The target was ribosomal protein L7Ae/L30e/S12e/Gadd45 from the Terrabacteria group, possibly a single domain of it.

Target sequence: MLKPLGIANSARKLVSGTDFVVDAIRSNKAKLVFLANDASDNTKKKVRDKASFYGVEIIEDFDTNSLSKEIGKKNIKAIAIIDQGFANMFKK

Starting nanobody binder, numbered sequentially along the chain: EVQLVESGGGLVQAGGSLRLSCVASGIITDGTIYAWYRQPPGNERDWVATIYKGYIIYADSVKGRFTVSRDNAKNTLYLQMNSLEPEDTATYYCWDDDNKIWGQGTLVTVSS

Co-folded model of the target and the binder:
């Protein structure tokens, strides 16, 4: 499910970090959002509210460690895919 | 141990075409993500295209000119490059995302 994250990162087709993800949602750049299921209630609310308002799909099936590892970073609570082609690769 | 070997590079005139091959020593499956990258002289390695299952995505700079395909029976990934421009000059690399393996690269030089 998370396989394409590494390449999307190297292709510069994602942003990571809660504030950057919220900005991508507000600017209509976000095509798909990953939100860590172990994020704080405040973080979840912030991301969920913006994604709901702008109609962006959220995947919450993965924890902070899983998301962070896939892109070679630490403590990443949210990732936004900003390319529709890469976003489609996560669909079943 | 999985190895990737690119081939098909060479000198080509602008407007020409070239097909690169990437042969894997292991089994290629639809569940593995493969990609093409390129490194222009004196520059960083840039993403070109990715293939995963039925999905293929291209960098904006090559859309409509480059085509990726896969022959699972031959464990080979292809990059068909049409309408080549001098800016396409680079060493082209194949990437196996599951094994985190780069090929050795094949040089493409596009002359004006």
């Amino acid at each position: 499910m998370l396989k394409p994250l590494g390449i999307a990162n190297s292709a510069r087709k994602l942003v990571s970090g809660t504030d950057f993800v919220v900005d991508a949602i507000r600017s209509n750049k976000a095509k798909l959002v990953f939100l860590a299921n172990d994020a704080s209630d405040n973080t979840k609310k912030k991301v969920r509210d913006k994604a709901s308002f702008y109609g962006v799909e959220i995947i919450e099936d993965f924890d902070t460690n899983s998301l962070s590892k896939e892109i070679g970073k630490k403590n990443i609570k949210a990732i936004a895919i900003i390319d529709q082609g890469f976003a489609n690769m996560f669909k079943k | 141990e999985v190895q990737l070997v690119e081939s098909g590079g060479g000198l080509v005139q602008a407007g020409g075409s070239l097909r690169l091959s990437c042969v894997a020593s292991g089994i290629i499956t639809d569940g593995t993500i493969y990609a093409w990258y390129r490194q222009p002289p004196g520059n960083e390695r840039d993403w070109v295209a990715t293939i995963y299952k039925g999905y293929i995505i291209y960098a904006d700079s090559v859309k409509g000119r480059f085509t990726v395909s896969r022959d699972n029976a031959k464990n080979t990934l292809y990059l068909q490059m049409n309408s080549l421009e001098p800016e396409d000059t680079a060493t082209y690399y194949c990437w196996d995302d599951d094994n985190k393996i780069w090929g050795q690269g094949t040089l493409v030089t596009v002359s004006s």

All structures and outcomes described here came from computational prediction, and none was measured.

In the first round, the binder mutations A35L and Y55F were strongly disfavored by the calculation, leaving the starting design as the running best. A35 had grazed target I7, and Y55 had rested against target N88 and M89. The variant could not be placed reliably on the target. The larger leucine may have crowded the interface, but its effect could not be separated from the loss of the tyrosine hydroxyl.

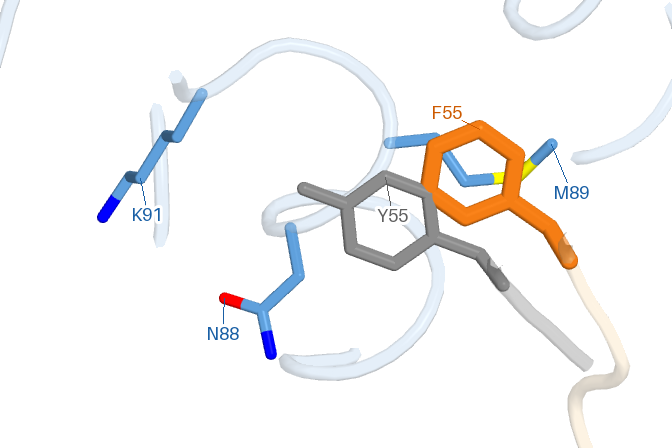
Y55F is shown with target N88, M89 and K91, with the old side chain in gray, the new one in orange and target residues in blue. Throughout, dashed lines are the polar contacts of just the one model drawn; the discussion ignores those that don't recur across predictions.

Round 2 tested D97H in CDR3, which left predicted binding about the same and was not kept. Aspartate had lain against target I7, whereas histidine also reached target G6 and hydrogen-bonded to the backbone of target K3. Binder W95 lost its contact with target I7, possibly offsetting these gains.

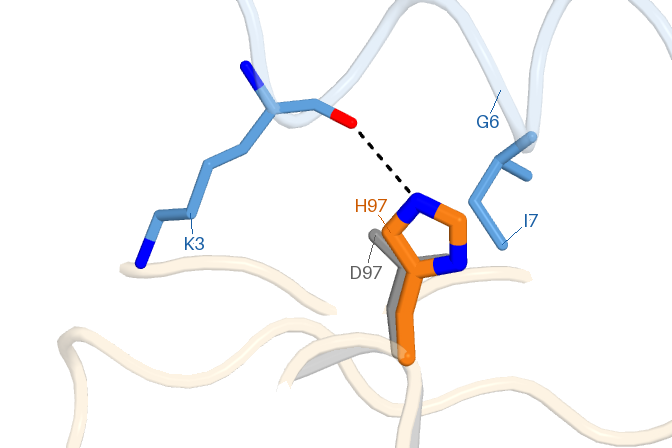
D97H is shown with target K3, G6 and I7.

With I56V in CDR2, the round 3 variant was predicted to bind better and became the running best. Neither residue touched the target consistently, so the contacts did not explain the gain. Removing a methylene group may have helped the loop settle.

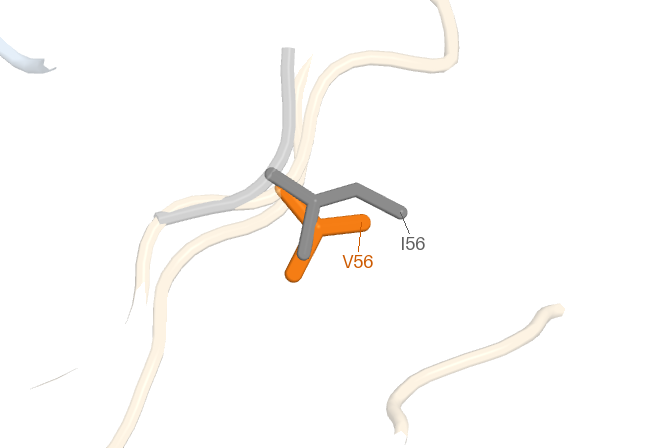
I56V is shown with no target residue near enough to draw.

Round 4 combined I33V, Y55N and I57A, which the calculation strongly favored, and all were carried forward. V33 in CDR1 preserved the packing against target K3 and P4. In the running best, Y55 had touched and hydrogen-bonded to target K92, whereas N55 lay against target N88 and M89. A57 stayed on target G85 and F86 but no longer reached M89.

Elsewhere, binder W47, T50 and Y52 gained contacts with target K13, F86 and P4, respectively, while binder Y37 lost its hydrogen bond to target S10 and binder W95 left target I7. Smaller side chains may have let the binder sit closer to the target helix bearing G85, although no single mutation could be credited.

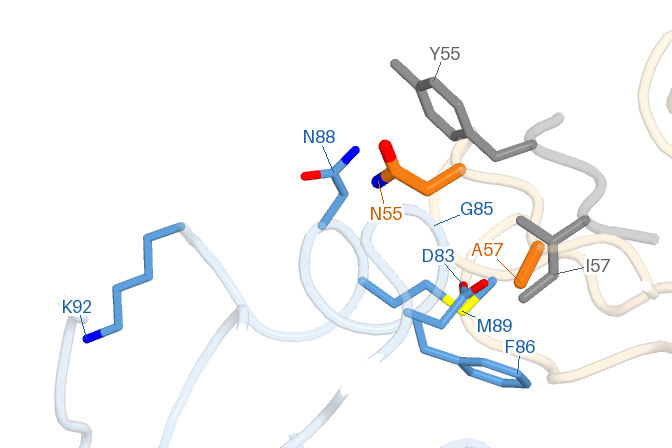
I57A and Y55N are shown with target G85, F86, N88, M89 and K92.

V33T, D97G and D98S, introduced in round 5, gave much worse predicted binding and were discarded. V33 had packed against target K3 and P4, D97 had met target I7, and D98 had formed a salt bridge with target K3. None of the replacements held a stable contact, the binder shifted, and its G31 backbone lost a hydrogen bond to target K3. The combined loss of packing and charge pairing near the target's N terminus was a likely cause.

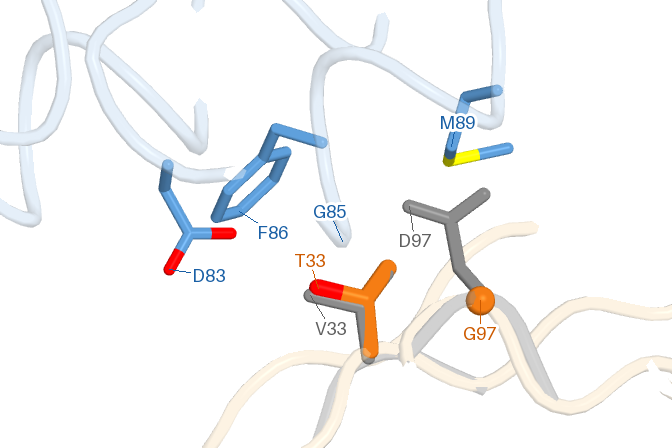
V33T and D97G are shown with target D83, G85, F86 and M89, with the old binder superposed on the new pose.

In round 6, V33I, Y58F and D97L were disfavored and dropped. I33 still met target K3 and P4, and L97 still met target I7. Y58 had brushed target K13 and D83, whereas F58 brushed only K13. Binder D98 stopped packing against target K3, which suggested that the bulkier side chains disturbed this patch.

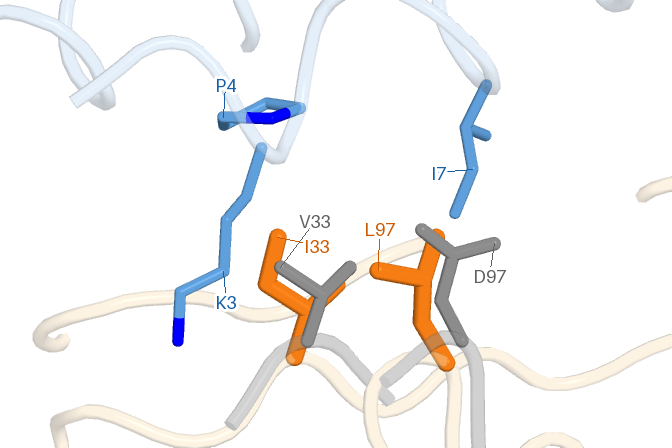
V33I and D97L are shown with target K3, P4 and I7.

Round 7 paired N55T with Y58L, and the variant was predicted to bind worse than the running best. Threonine retained the contacts with target N88 and M89, but leucine lost the tyrosine's light touch on target K13 and D83. Binder D60 came near the similarly charged target D83, while binder K63 moved away from target K13. With one repulsion exchanged for another, the cause remained unclear.

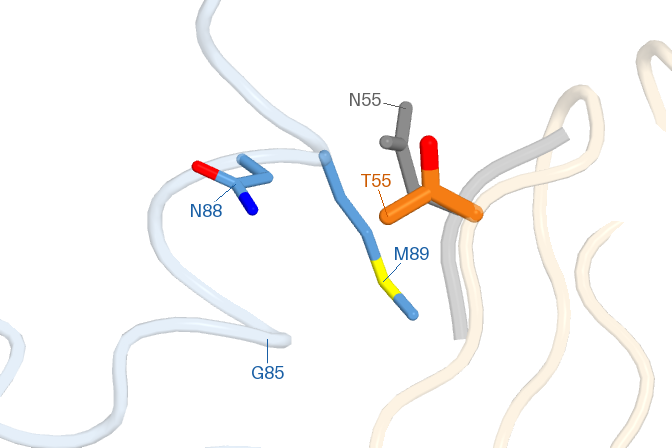
N55T is shown with target G85, N88 and M89.

The lone mutation of round 8, I51P, was disfavored by the calculation and not retained. Both residues only skimmed target M89. Binder V33 and T50 gained contact with target I7, but packing was lost between binder T50 and target M89 and between binder D98 and target K3. Proline lacks an amide hydrogen and restricts the backbone, so it may have distorted the strand leading into the CDR2 turn.

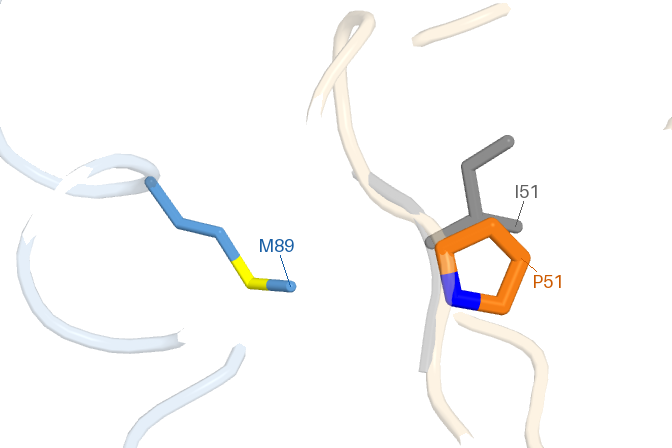
I51P is shown with target M89.

N55L and D97I worsened predicted binding in round 9 and were set aside. L55 met target N88 and M89 as asparagine had, and I97 took the place of aspartate against target I7. Binder Y52 lost contact with target K3. The added hydrophobicity thus brought no new partners, even beside nonpolar target residues.

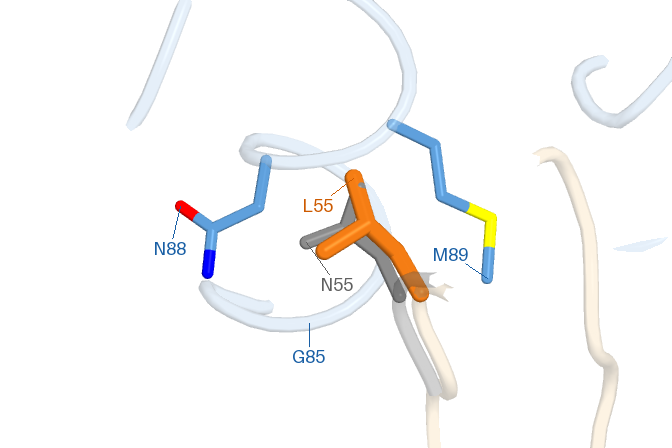
N55L is shown with target G85, N88 and M89.

Round 10 tested Y52N alone, which was predicted to bind far worse and was rejected. The tyrosine had spanned target K3, P4 and M89, whereas asparagine reached only M89. A hydrogen bond from binder Y37 to target S10 and a contact between binder T50 and target I7 appeared but did not compensate. The aromatic ring probably mattered because it bridged the target's N-terminal and C-terminal helices.

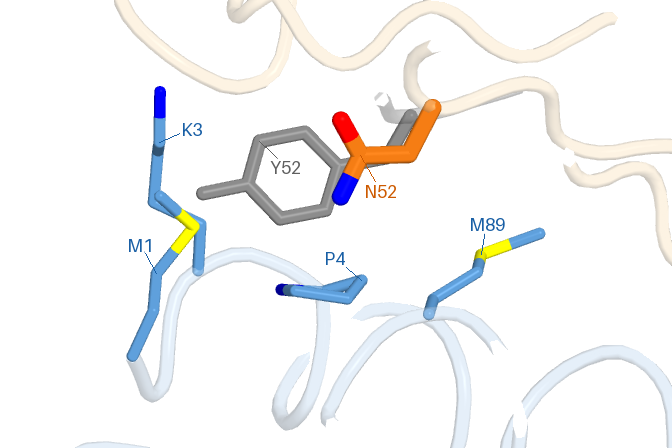
Y52N is shown with target M1, K3, P4 and M89.

Y58F, tried by itself in round 11, made little difference to the calculation, and tyrosine was retained. Either ring made only marginal contact with target K13 and D83, so the hydroxyl seemed dispensable. This also suggested that the loss in round 6 involved V33I, D97L or both.

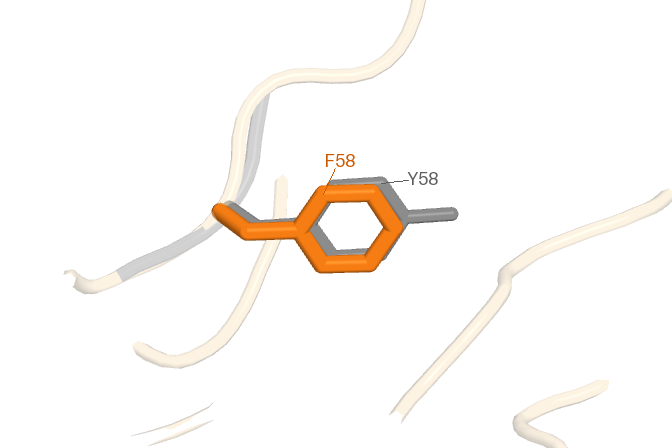
Y58F is shown with no target residue within drawing distance.

Round 12 introduced Y34N and N55P, a pair that was favored by the calculation and became part of the running best. Position 34 had no persistent target contact before or after, and P55 lay against target N88 and M89 as N55 had. Binder T50 gained target I7, while binder D98 stopped packing against target K3 but kept the salt bridge. Proline may have stiffened the CDR2 turn, though an indirect effect of N34 was also possible.

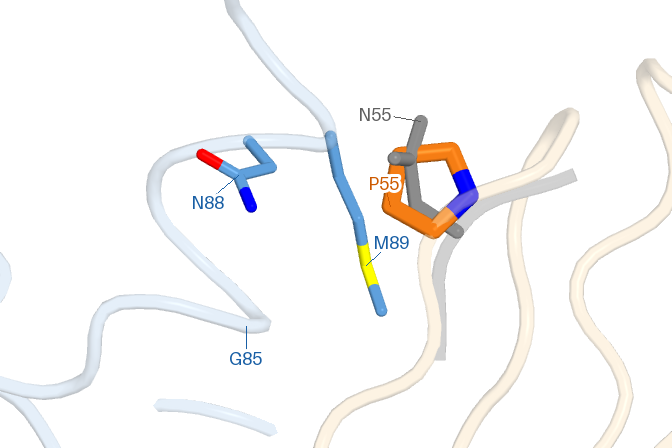
N55P is shown with target G85, N88 and M89.

In round 13, Y52F, P55N and D97H together were predicted to bind about as well as the running best and were not adopted. F52 kept the tyrosine's contacts with target P4 and M89, consistent with the ring mattering more than its hydroxyl. N55 still met target N88 and M89. H97 stayed on target I7 and added a hydrogen bond to the backbone of target K3, against which binder D98 packed again. Gains and losses could have cancelled.

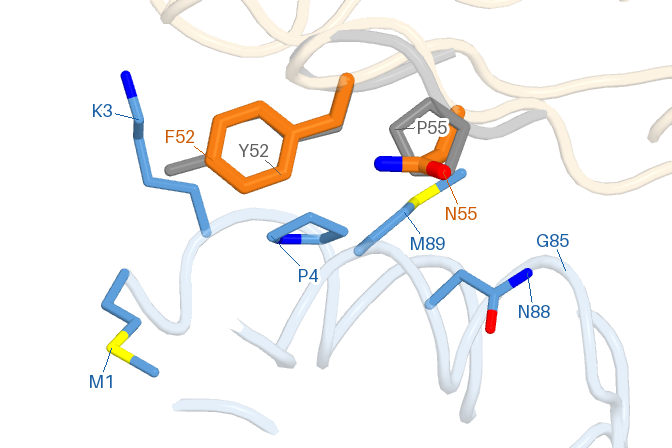
Y52F and P55N are shown with target K3, P4, N88 and M89.

A35H, P55L and A57L followed in round 14 and were heavily disfavored, so none was kept. A35 had grazed target I7, P55 had met target N88 and M89, and A57 had sat against target G85 and F86. No dependable model of the new complex emerged. Every mutation added bulk, making crowding a plausible explanation.

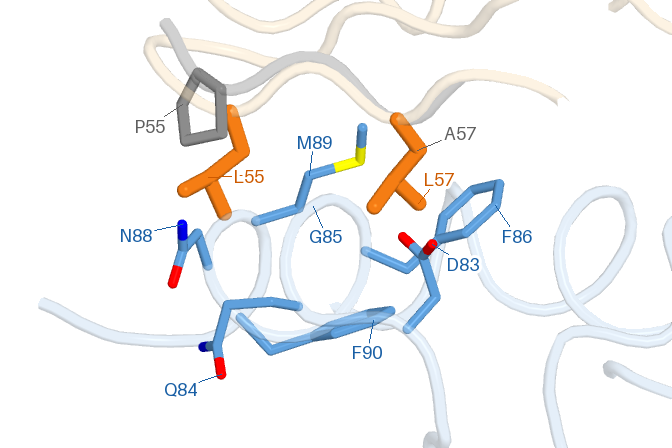
A57L and P55L are shown with target G85, F86, N88 and M89, with the variant superposed on the earlier design's pose.

The round 15 variant, carrying V56T and D98W, was predicted to bind much worse and was discarded. Like valine, T56 only brushed target G85 and M89. W98 lay against target K3 but could not replace the aspartate's salt bridge to it. Either the lost charge pair or the added polarity at position 56 could have been responsible.

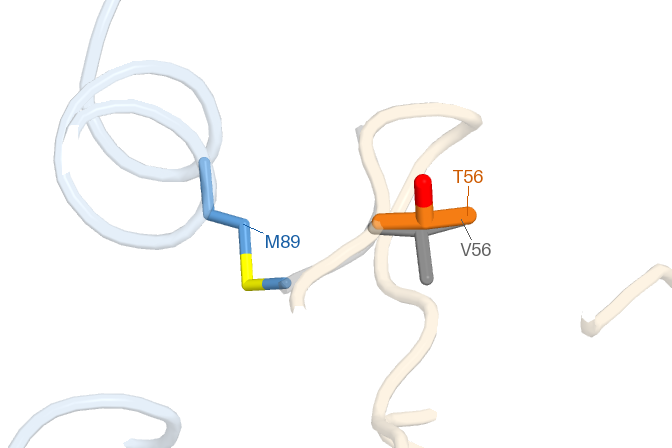
V56T is shown with target M89.

Round 16 combined I51L with the reversion V56I, and the calculation disfavored the pair, leaving the running best unchanged. Position 51 remained in slight contact with target M89, as did position 56 with target G85 and M89, and binder D98 regained packing against target K3. These contacts did not account for the decline, but it agreed with the preference for valine in round 3.

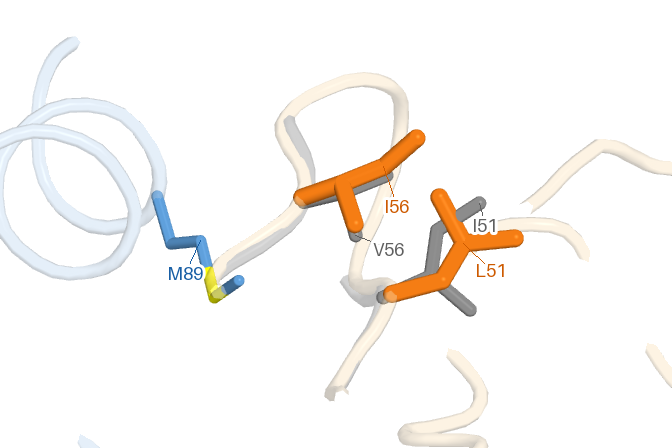
V56I and I51L are shown with target M89.

In round 17, V56L alone made predicted binding far worse and was rejected. Leucine skimmed target G85 and M89 just as valine had, so the contacts offered no explanation. Taken with the isoleucine and threonine variants, the result suggested that a compact, nonpolar side chain here supported the shape of CDR2.

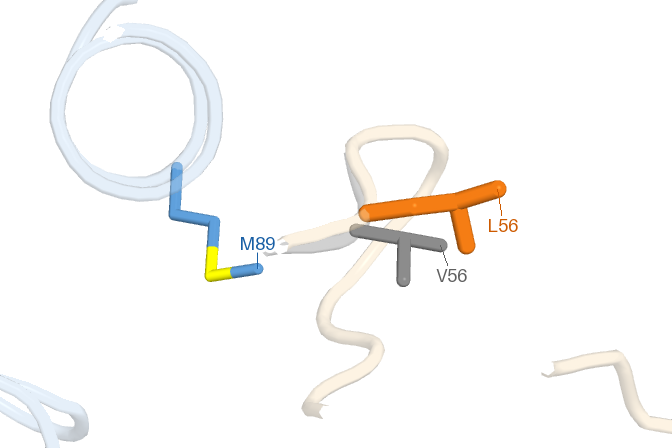
V56L is shown with target M89.

G31S and Y52N, tested in round 18, were strongly disfavored and not carried forward. S31 preserved the glycine's backbone hydrogen bond to target K3, while N52 kept target M89 but lost target P4. Given round 10, removal of the ring could have sufficed, and the effect of serine remained unresolved.

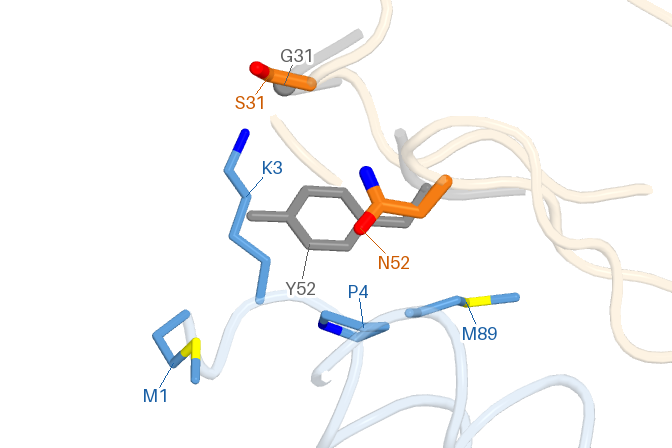
Y52N and G31S are shown with target M1, K3, P4 and M89.

The best design overall came from round 12: EVQLVESGGGLVQAGGSLRLSCVASGIITDGTVNAWYRQPPGNERDWVATIYKGPVAYADSVKGRFTVSRDNAKNTLYLQMNSLEPEDTATYYCWDDDNKIWGQGTLVTVSS

It differed from the start by I33V, Y34N, Y55P, I56V and I57A, and was predicted to bind far better, with a confidently modelled interface.

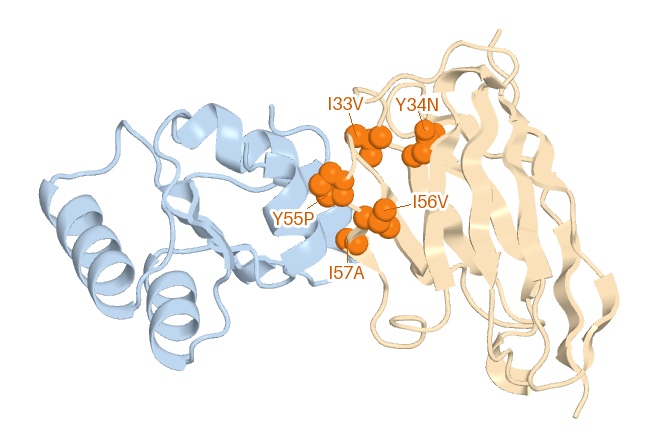
The final complex is shown with the target in pale blue, the binder in pale orange and side chains that differ from the start as orange spheres.

Overall, the predictions favored a binder that covered the nonpolar surface formed by target P4, I7, A11, F86 and M89. Binder W47, T50 and Y52 carried much of this packing, with direct evidence for the value of a ring at position 52. Around them, the preferred design had compact side chains: V33 against target K3 and P4, P55 against target N88 and M89, A57 against target G85 and F86, and V56 in an apparently supporting role. Asparagine also appeared acceptable at position 55, as did aspartate or histidine at 97. Polar contacts completed the site, with the binder's G31 backbone and D98 engaging target K3, and its D60 and K63, which were never varied, pairing with target K13 and D83.

The calculation disfavored asparagine at binder position 52, proline at 51, and leucine or isoleucine at 56. On the less certain evidence of combined mutations, it also argued against bulk at 35 and 57, leucine at 55, aliphatic residues at 97, and loss of the negative charge at 98.